Nanobody substitutions against a fish CARD protein

The nanobody covers a patch of helices and connecting loops on a CARD domain-containing protein from Euacanthomorphacea, where exposed backbone lies beside acidic side chains. Every structure here is a prediction, and effects on binding are judged by computation, not measured.

Target sequence: TAQEKLFQVRSSFVDKVSDPVLNKLLDELLHCGVLTDSENEVLRAKPRADKARELIDTVRKKGVDASTELIKVLKANDPYCCRELGLC

Starting nanobody sequence: EVQLVESGGGVVQPGGSLRLSCVASRIIFSSSNFAWYRQTPGNQRDWLATIKLLGRTIYADSVKGRFTVSRDNAKNTVYLQMNSLRPEDTALYYCRDGYGPYWGQGTLVTVSS

Modelled complex:
Amino acid sequence: TAQEKLFQVRSSFVDKVSDPVLNKLLDELLHCGVLTDSENEVLRAKPRADKARELIDTVRKKGVDASTELIKVLKANDPYCCRELGLC
Amino acid sequence: EVQLVESGGGVVQPGGSLRLSCVASRIIFSSSNFAWYRQTPGNQRDWLATIKLLGRTIYADSVKGRFTVSRDNAKNTVYLQMNSLRPEDTALYYCRDGYGPYWGQGTLVTVSS
Repeated sequence: TAQEKLFQVRSSFVDKVSDPVLNKLLDELLHCGVLTDSENEVLRAKPRADKARELIDTVRKKGVDASTELIKVLKANDPYCCRELGLC
Repeated sequence: EVQLVESGGGVVQPGGSLRLSCVASRIIFSSSNFAWYRQTPGNQRDWLATIKLLGRTIYADSVKGRFTVSRDNAKNTVYLQMNSLRPEDTALYYCRDGYGPYWGQGTLVTVSS
């Protein structure tokens, strides 16, 4: 499942995703509602690695559809990273 | 100013069904994503489901298979069909558009025997 894939690549995601890409993912996930305003505000304030870690964990725990959405928006915003992680 | 009005809440027995409505005004409805949330006292709002502007739907695992979100662009309305309701579904239910911070007043759903 998409949430299992996210768990498998978690360490690489934290290591490789840039802060500008993370902020775009936060915007997209807010616009589709997967993240609430409160979650988005807390995440945006964190340093890059903590932001990445908490983002992927928050989304993965919401389920398969939320996890699929993260992968889709990552592909749209950083297709190279998406392929390097093995998610695309 | 965007206005969102939820309705359709009420008291139902476990196993029952309800259909919630959210009527939106002052936005280009066909250009917006809409999402449903619920909130119990003392907790943050939980995301339940989203319907995207082209009709694609995504669900939190907690409600997938029991709840269905739909939209009627001609009526500027989003619906949440809730089936197989449980006492744990008791909450204030809100809709939200994806481009603004606008929340409705919510509609209360109580599931009790």

Numbering is sequential along each chain, rather than following an antibody scheme. At the start, nanobody Asn33, Thr50 and Tyr37 hydrogen-bond to the backbone of target His31, Cys32 and Gly33, respectively. Nanobody Lys52, Arg56, Lys64 and Arg96 form salt bridges with the target's acidic residues. All substitutions are in the nanobody, and each variant is compared with the parent, the best design so far.

1. What happens on changing phenylalanine 29 to valine in CDR1, where it has no steady target contact? Result: The variant ranks higher and becomes the parent. Val29 makes no steady contact either, so the contacts do not explain the gain; an effect on loop shape is possible.

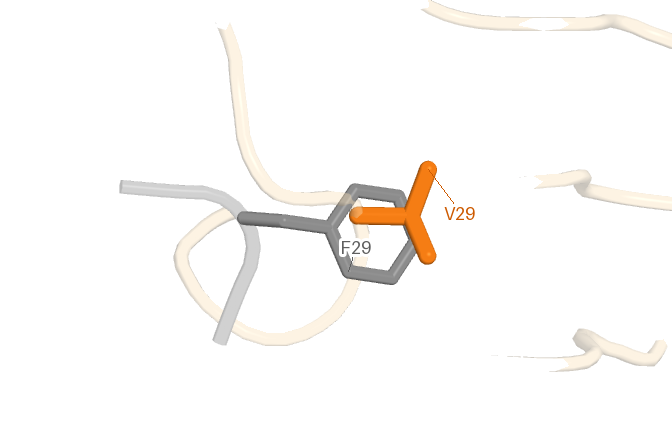
Phenylalanine 29 to valine, with no target residue close enough to draw; close-ups show old side chains gray, new ones orange and target residues blue. Each close-up shows one of several predicted models, with close polar atoms joined by dashes; the discussion ignores those that don't recur across predictions.

2. Nanobody Asn33 hydrogen-bonds to the backbone of target His31. What does asparagine 33 to serine do? Result: Computed binding goes down, and Asn33 stays. Serine keeps the bond, and nanobody Gly98 adds a backbone hydrogen bond to the same histidine. The contacts leave the drop unexplained, though the longer amide may fit better.

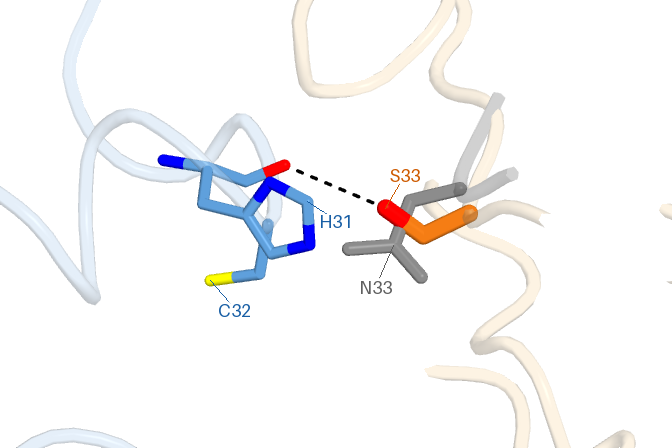
Asparagine 33 to serine, beside target His31 and Cys32.

3. How do threonine 57 to leucine, isoleucine 58 to leucine and tyrosine 99 to threonine fare together? Thr57 grazes target Asp65, Ile58 lies against target Asp65 and Glu69, and Tyr99 against target His31. Result: The set is predicted to strengthen binding and is carried forward. Both leucines keep the earlier contacts, Thr99 has no steady partner, and nanobody Trp47 gains packing against target Lys62. No substitution can be credited individually.

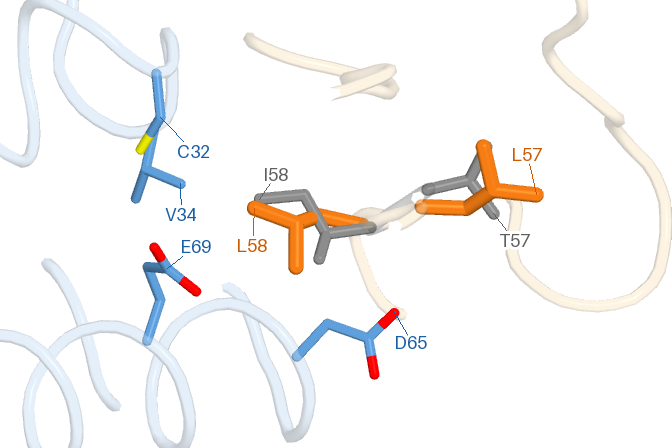
Isoleucine 58 to leucine and threonine 57 to leucine, with target Cys32, Val34, Asp65 and Glu69.

4. In CDR3, Gly98 just brushes target His31. What follows from glycine 98 to alanine? Result: Predicted affinity is about the same, and the parent stays. Ala98 lightly touches target Leu30 through Gly33. Target Cys32 gains packing from nanobody Leu58 but loses it from Asn33 and Thr50, perhaps an even trade.

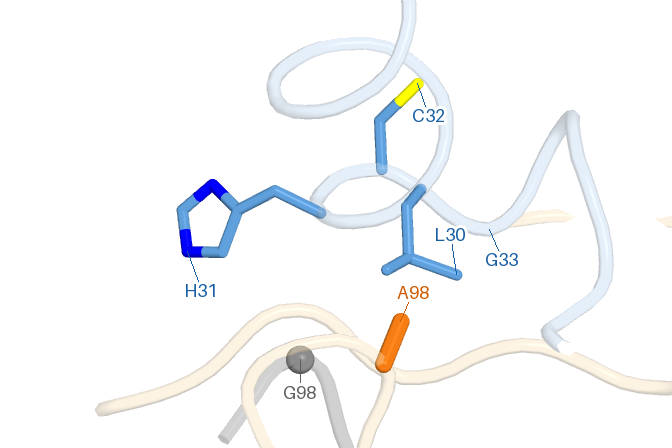
Glycine 98 to alanine, with target Leu30 through Gly33.

5. What about arginine 96 to tryptophan, glycine 98 to tryptophan and proline 101 to leucine? Arg96 forms a salt bridge with target Asp37, which Pro101 grazes, while Gly98 brushes target His31. Result: The variant ranks far lower and is dropped. No reliable pose emerges. Losing the charge pair or crowding CDR3 with two large rings could be responsible.

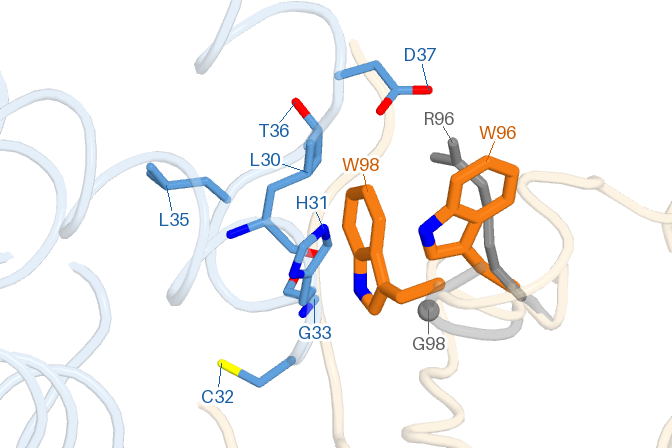
Glycine 98 to tryptophan and arginine 96 to tryptophan, overlaid on the parent's pose near target His31 and Asp37.

6. In CDR2, Arg56 pairs with target Glu69 and lies against the like-charged target Lys72, Leu58 rests on target Asp65 and Glu69, and the Tyr59 backbone hydrogen-bonds to that aspartate. What comes of arginine 56 to lysine, leucine 58 to proline and tyrosine 59 to phenylalanine? Result: Computed binding falls sharply, so the parent stays. The binding pose is uncertain. Two changes are conservative, which casts suspicion on proline distorting the strand, but its effect is not isolated.

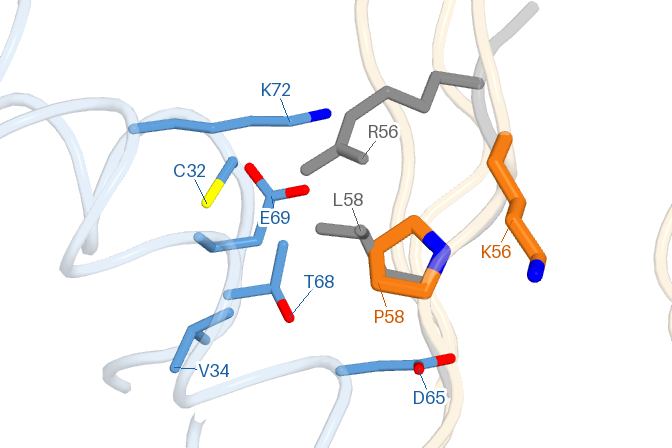
Leucine 58 to proline and arginine 56 to lysine, near target Asp65, Glu69 and Lys72.

7. Leu53 in CDR2 has no steady target contact. How does leucine 53 to proline fare? Result: It ranks level with the parent and is not kept. Pro53 also stays clear of the target, while nanobody Asn33 gains packing against target His31. This position seems to tolerate a constrained backbone.

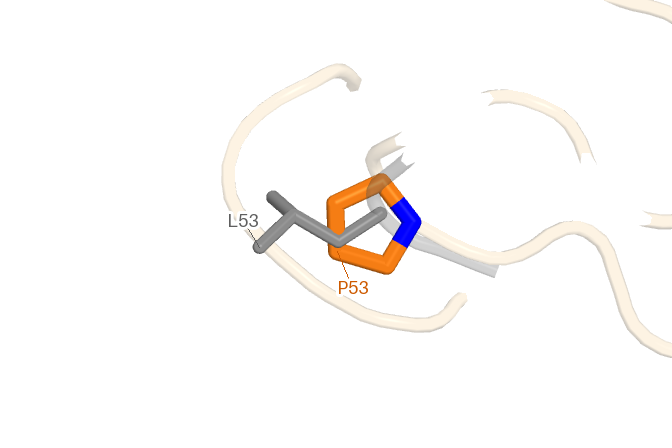
Leucine 53 to proline, with no target residue close enough to draw.

8. What is the effect of phenylalanine 34 to isoleucine, arginine 56 to threonine and glycine 98 to alanine? Phe34 has no steady target contact, Arg56 meets target Glu69 and Lys72, and Gly98 grazes target His31. Result: Computed binding hardly moves, and the parent stays. Ile34 and Thr56 have no steady partners, while Ala98 rests on target Cys32. The lost salt bridge appears dispensable, perhaps because repulsion between Arg56 and target Lys72 goes too, although nanobody Lys52 now sits near that lysine.

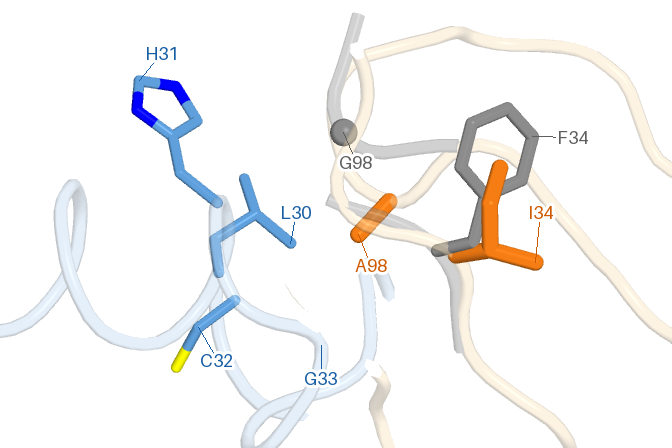
Glycine 98 to alanine and phenylalanine 34 to isoleucine, with target Leu30 through Gly33.

9. How do serine 32 to asparagine, arginine 56 to threonine and proline 101 to glycine combine? Nanobody Ser32 has no steady partner, Arg56 bridges to target Glu69, and Pro101 brushes target Asp37. Result: Predicted affinity is essentially unchanged, and none is kept. The new residues make no steady target contact, but nanobody Gly98 gains a backbone hydrogen bond to target His31, which may offset the losses.

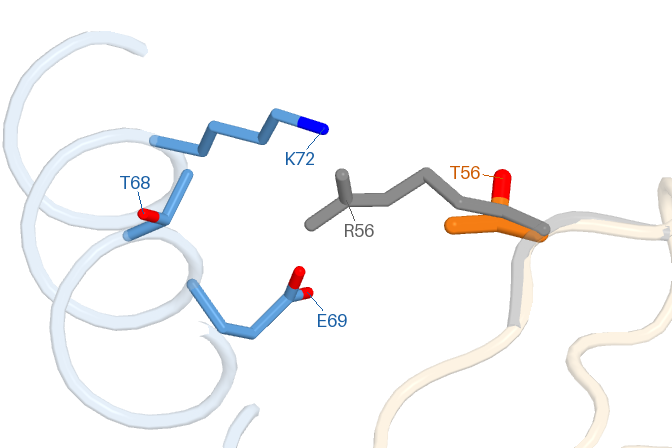
Arginine 56 to threonine, with target Thr68, Glu69 and Lys72.

10. Leu54 in CDR2 makes no lasting contact with the target. What does leucine 54 to serine do? Result: The ranking is about the same, so the parent stays. Ser54 makes no lasting contact either, suggesting that polarity here matters little to the interface.

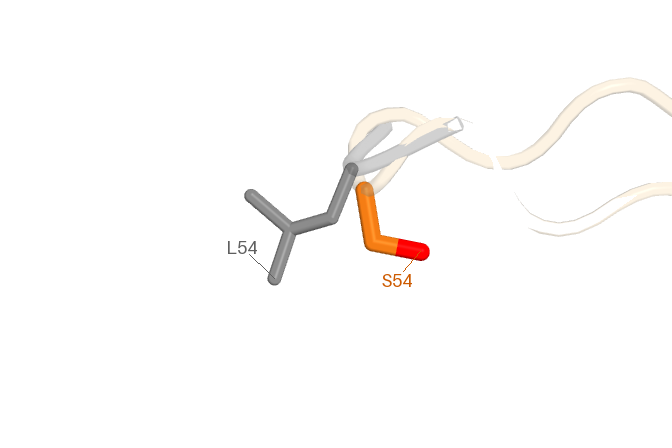
Leucine 54 to serine, with no target residue close enough to draw.

11. Leu58 lies against target Asp65 and Glu69, Arg96 pairs with target Asp37, and Gly98 grazes target His31. What follows from leucine 58 to phenylalanine, arginine 96 to valine and glycine 98 to valine? Result: The combination is predicted to destabilize the complex greatly and is discarded. It yields no dependable pose. Added bulk at 58 or 98, or the missing charge at 96, could each contribute.

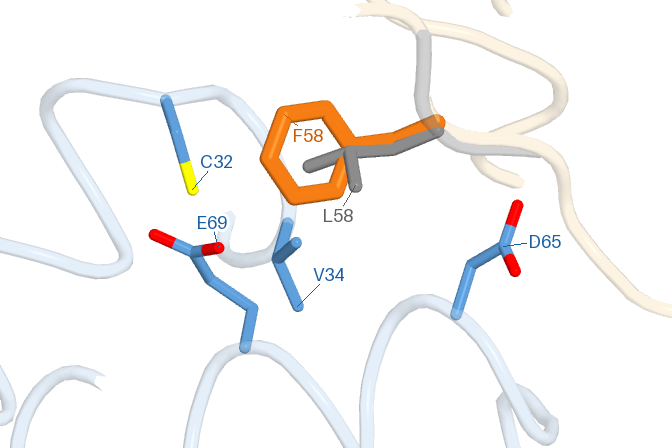
Leucine 58 to phenylalanine, with target Cys32, Val34, Asp65 and Glu69.

12. What about phenylalanine 34 to methionine, arginine 56 to threonine and glycine 98 to alanine? Phe34 lacks a steady partner, Arg56 meets target Glu69 and Lys72, and Gly98 brushes target His31. Result: Computed binding holds about level, and the parent stays. Met34 and Thr56 make no steady contact, and Ala98 lightly touches target Leu30 through Gly33. As in variant 8, the Arg56 salt bridge seems optional.

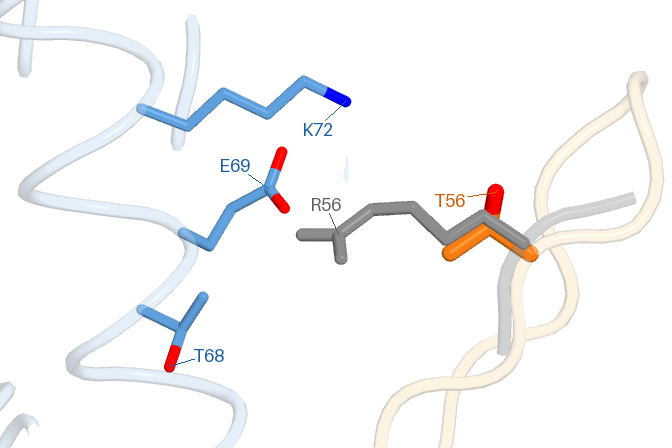
Arginine 56 to threonine, beside target Thr68, Glu69 and Lys72.

13. Leu58 rests on target Asp65 and Glu69. How does leucine 58 to asparagine fare? Result: Predicted affinity is far lower, and leucine stays. The nanobody cannot be placed with confidence. Asparagine is similar in size but polar, so the site probably needs nonpolar packing despite its acidic neighbors, with target Cys32 and Val34 close by.

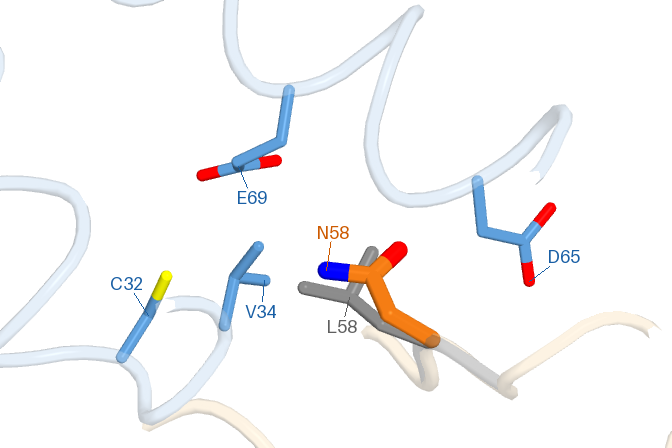
Leucine 58 to asparagine, overlaid on the parent's pose near target Cys32, Val34, Asp65 and Glu69.

14. What comes of arginine 56 to proline, leucine 58 to isoleucine and tyrosine 59 to tryptophan? Arg56 meets target Glu69 and Lys72, Leu58 meets target Asp65 and Glu69, and the Tyr59 backbone bonds to that aspartate. Result: This variant ranks far lower and is dropped. Pro56 has no steady contact, Ile58 packs only against target Asp65, and Trp59 keeps the backbone bond. Since the starting design accommodates isoleucine, the proline or tryptophan is the likelier cause.

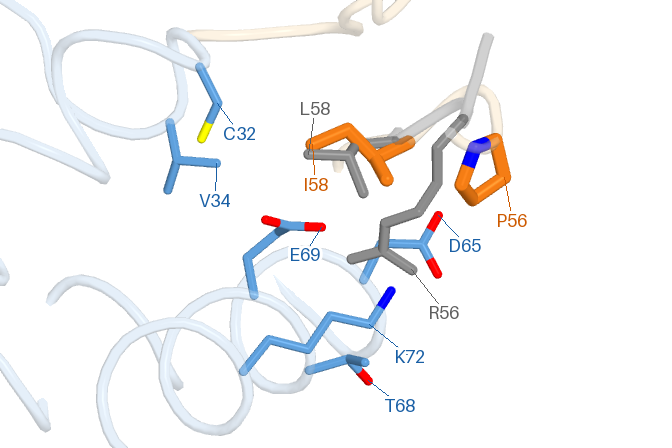
Leucine 58 to isoleucine and arginine 56 to proline, near target Asp65, Glu69 and Lys72.

15. How do asparagine 33 to threonine, leucine 58 to arginine and proline 101 to histidine fare together? Asn33 bonds to target His31 and rests on target Cys32, Leu58 lies against target Asp65 and Glu69, and Pro101 grazes target Asp37. Result: They are predicted to weaken binding severely, and the parent stays. No trustworthy pose is found. Positions 33 and 58 are each sensitive to a single substitution, so either may be responsible.

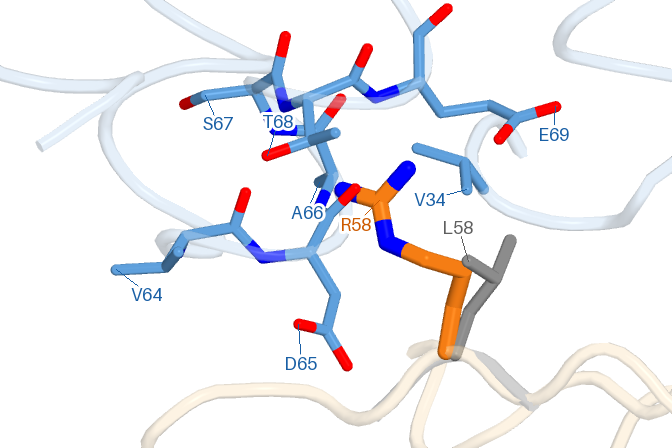
Leucine 58 to arginine, overlaid on the parent's pose near target Val34, Asp65 and Glu69.

16. Leu53 has no steady partner, Gly98 brushes target His31, and Pro101 grazes target Asp37. What is the effect of leucine 53 to proline, glycine 98 to alanine and proline 101 to glycine? Result: Computed binding goes up, and this variant becomes the parent. Pro53 and Gly101 make no steady contact, and Ala98 lightly touches target Leu30 through Gly33. Target His31 gains packing from nanobody Asn33 and a hydrogen bond from Thr99 to its backbone, while nanobody Thr50 and Lys64 lose some packing. Pro53 and Ala98 are each neutral alone, so the combination may reseat CDR3.

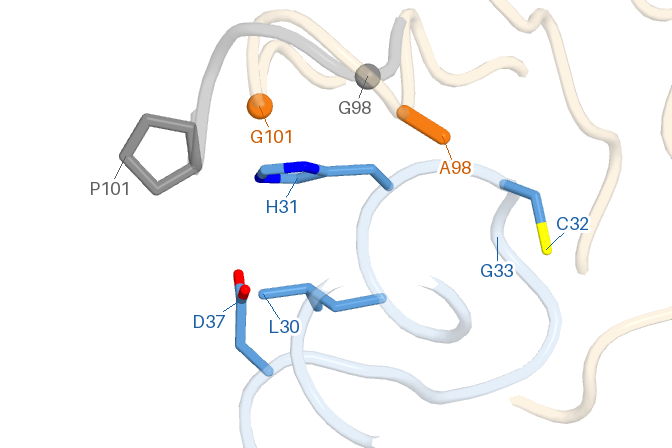
Glycine 98 to alanine and proline 101 to glycine, with target Leu30 through Gly33 and Asp37.

17. What about leucine 58 to tyrosine, alanine 98 to glutamine and threonine 99 to glutamine? Leu58 rests on target Asp65 and Glu69, Ala98 skims target Leu30 through Gly33, and Thr99 bonds to the backbone of target His31. Result: Predicted affinity is much lower, and the parent stays. The pose is unreliable. All three side chains grow, so crowding is plausible.

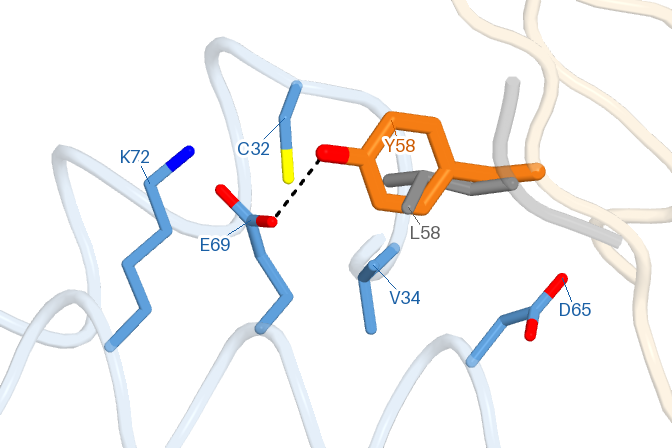
Leucine 58 to tyrosine, with target Cys32, Val34, Asp65, Glu69 and Lys72.

18. What does leucine 58 to tyrosine do alone, where leucine lies against target Asp65 and Glu69? Result: It ranks far lower, and leucine stays. Tyr58 touches the same two residues, so the contacts do not explain the loss, though the bulky ring may fit poorly. This substitution could by itself account for variant 17.

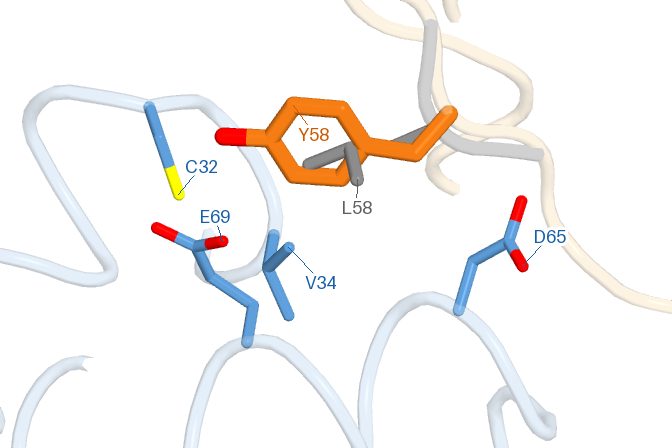
Leucine 58 to tyrosine, with target Cys32, Val34, Asp65 and Glu69.

The best design is variant 16, which ranks far higher than the start and has a confidently predicted interface. It carries Val29, Pro53, Leu57, Leu58, Ala98, Thr99 and Gly101.

Final nanobody sequence: EVQLVESGGGVVQPGGSLRLSCVASRIIVSSSNFAWYRQTPGNQRDWLATIKPLGRLLYADSVKGRFTVSRDNAKNTVYLQMNSLRPEDTALYYCRDATGGYWGQGTLVTVSS

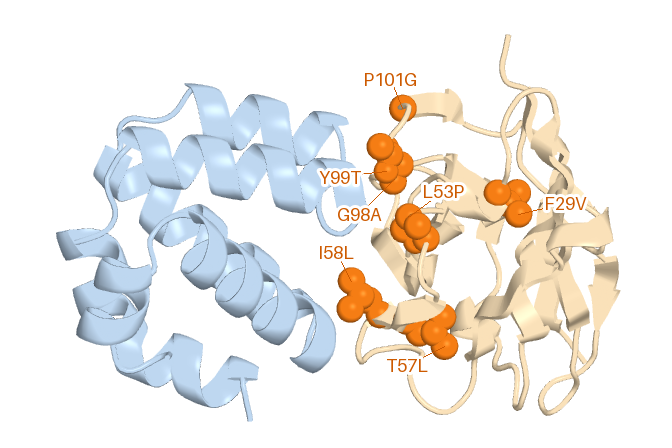
The whole final complex, with the target pale blue, the nanobody pale orange and side chains that differ from the start as orange spheres.

The predictions favor a binder that hydrogen-bonds to the backbone of target His31 through Gly33, here using Asn33, Tyr37, Thr50 and Thr99, with asparagine preferred over serine at 33. They favor a medium-sized aliphatic residue at 58, leucine or isoleucine, against target Asp65 and Glu69. Nanobody Trp47, Tyr59 and Asp61 complete the fit against target Val34 and Lys62 through Ala66, although none is varied alone.

Positive side chains meet the target's acids: nanobody Lys52 with Glu69, Lys64 with Asp65 and Arg96 with Asp37. Their individual worth is untested, but both variants lacking Arg96 rank far lower, whereas Arg56 appears replaceable by threonine. The predictions argue against asparagine or tyrosine at 58 and, less certainly because the evidence comes from combinations, against proline at 56 or 58 and anything larger than alanine at 98.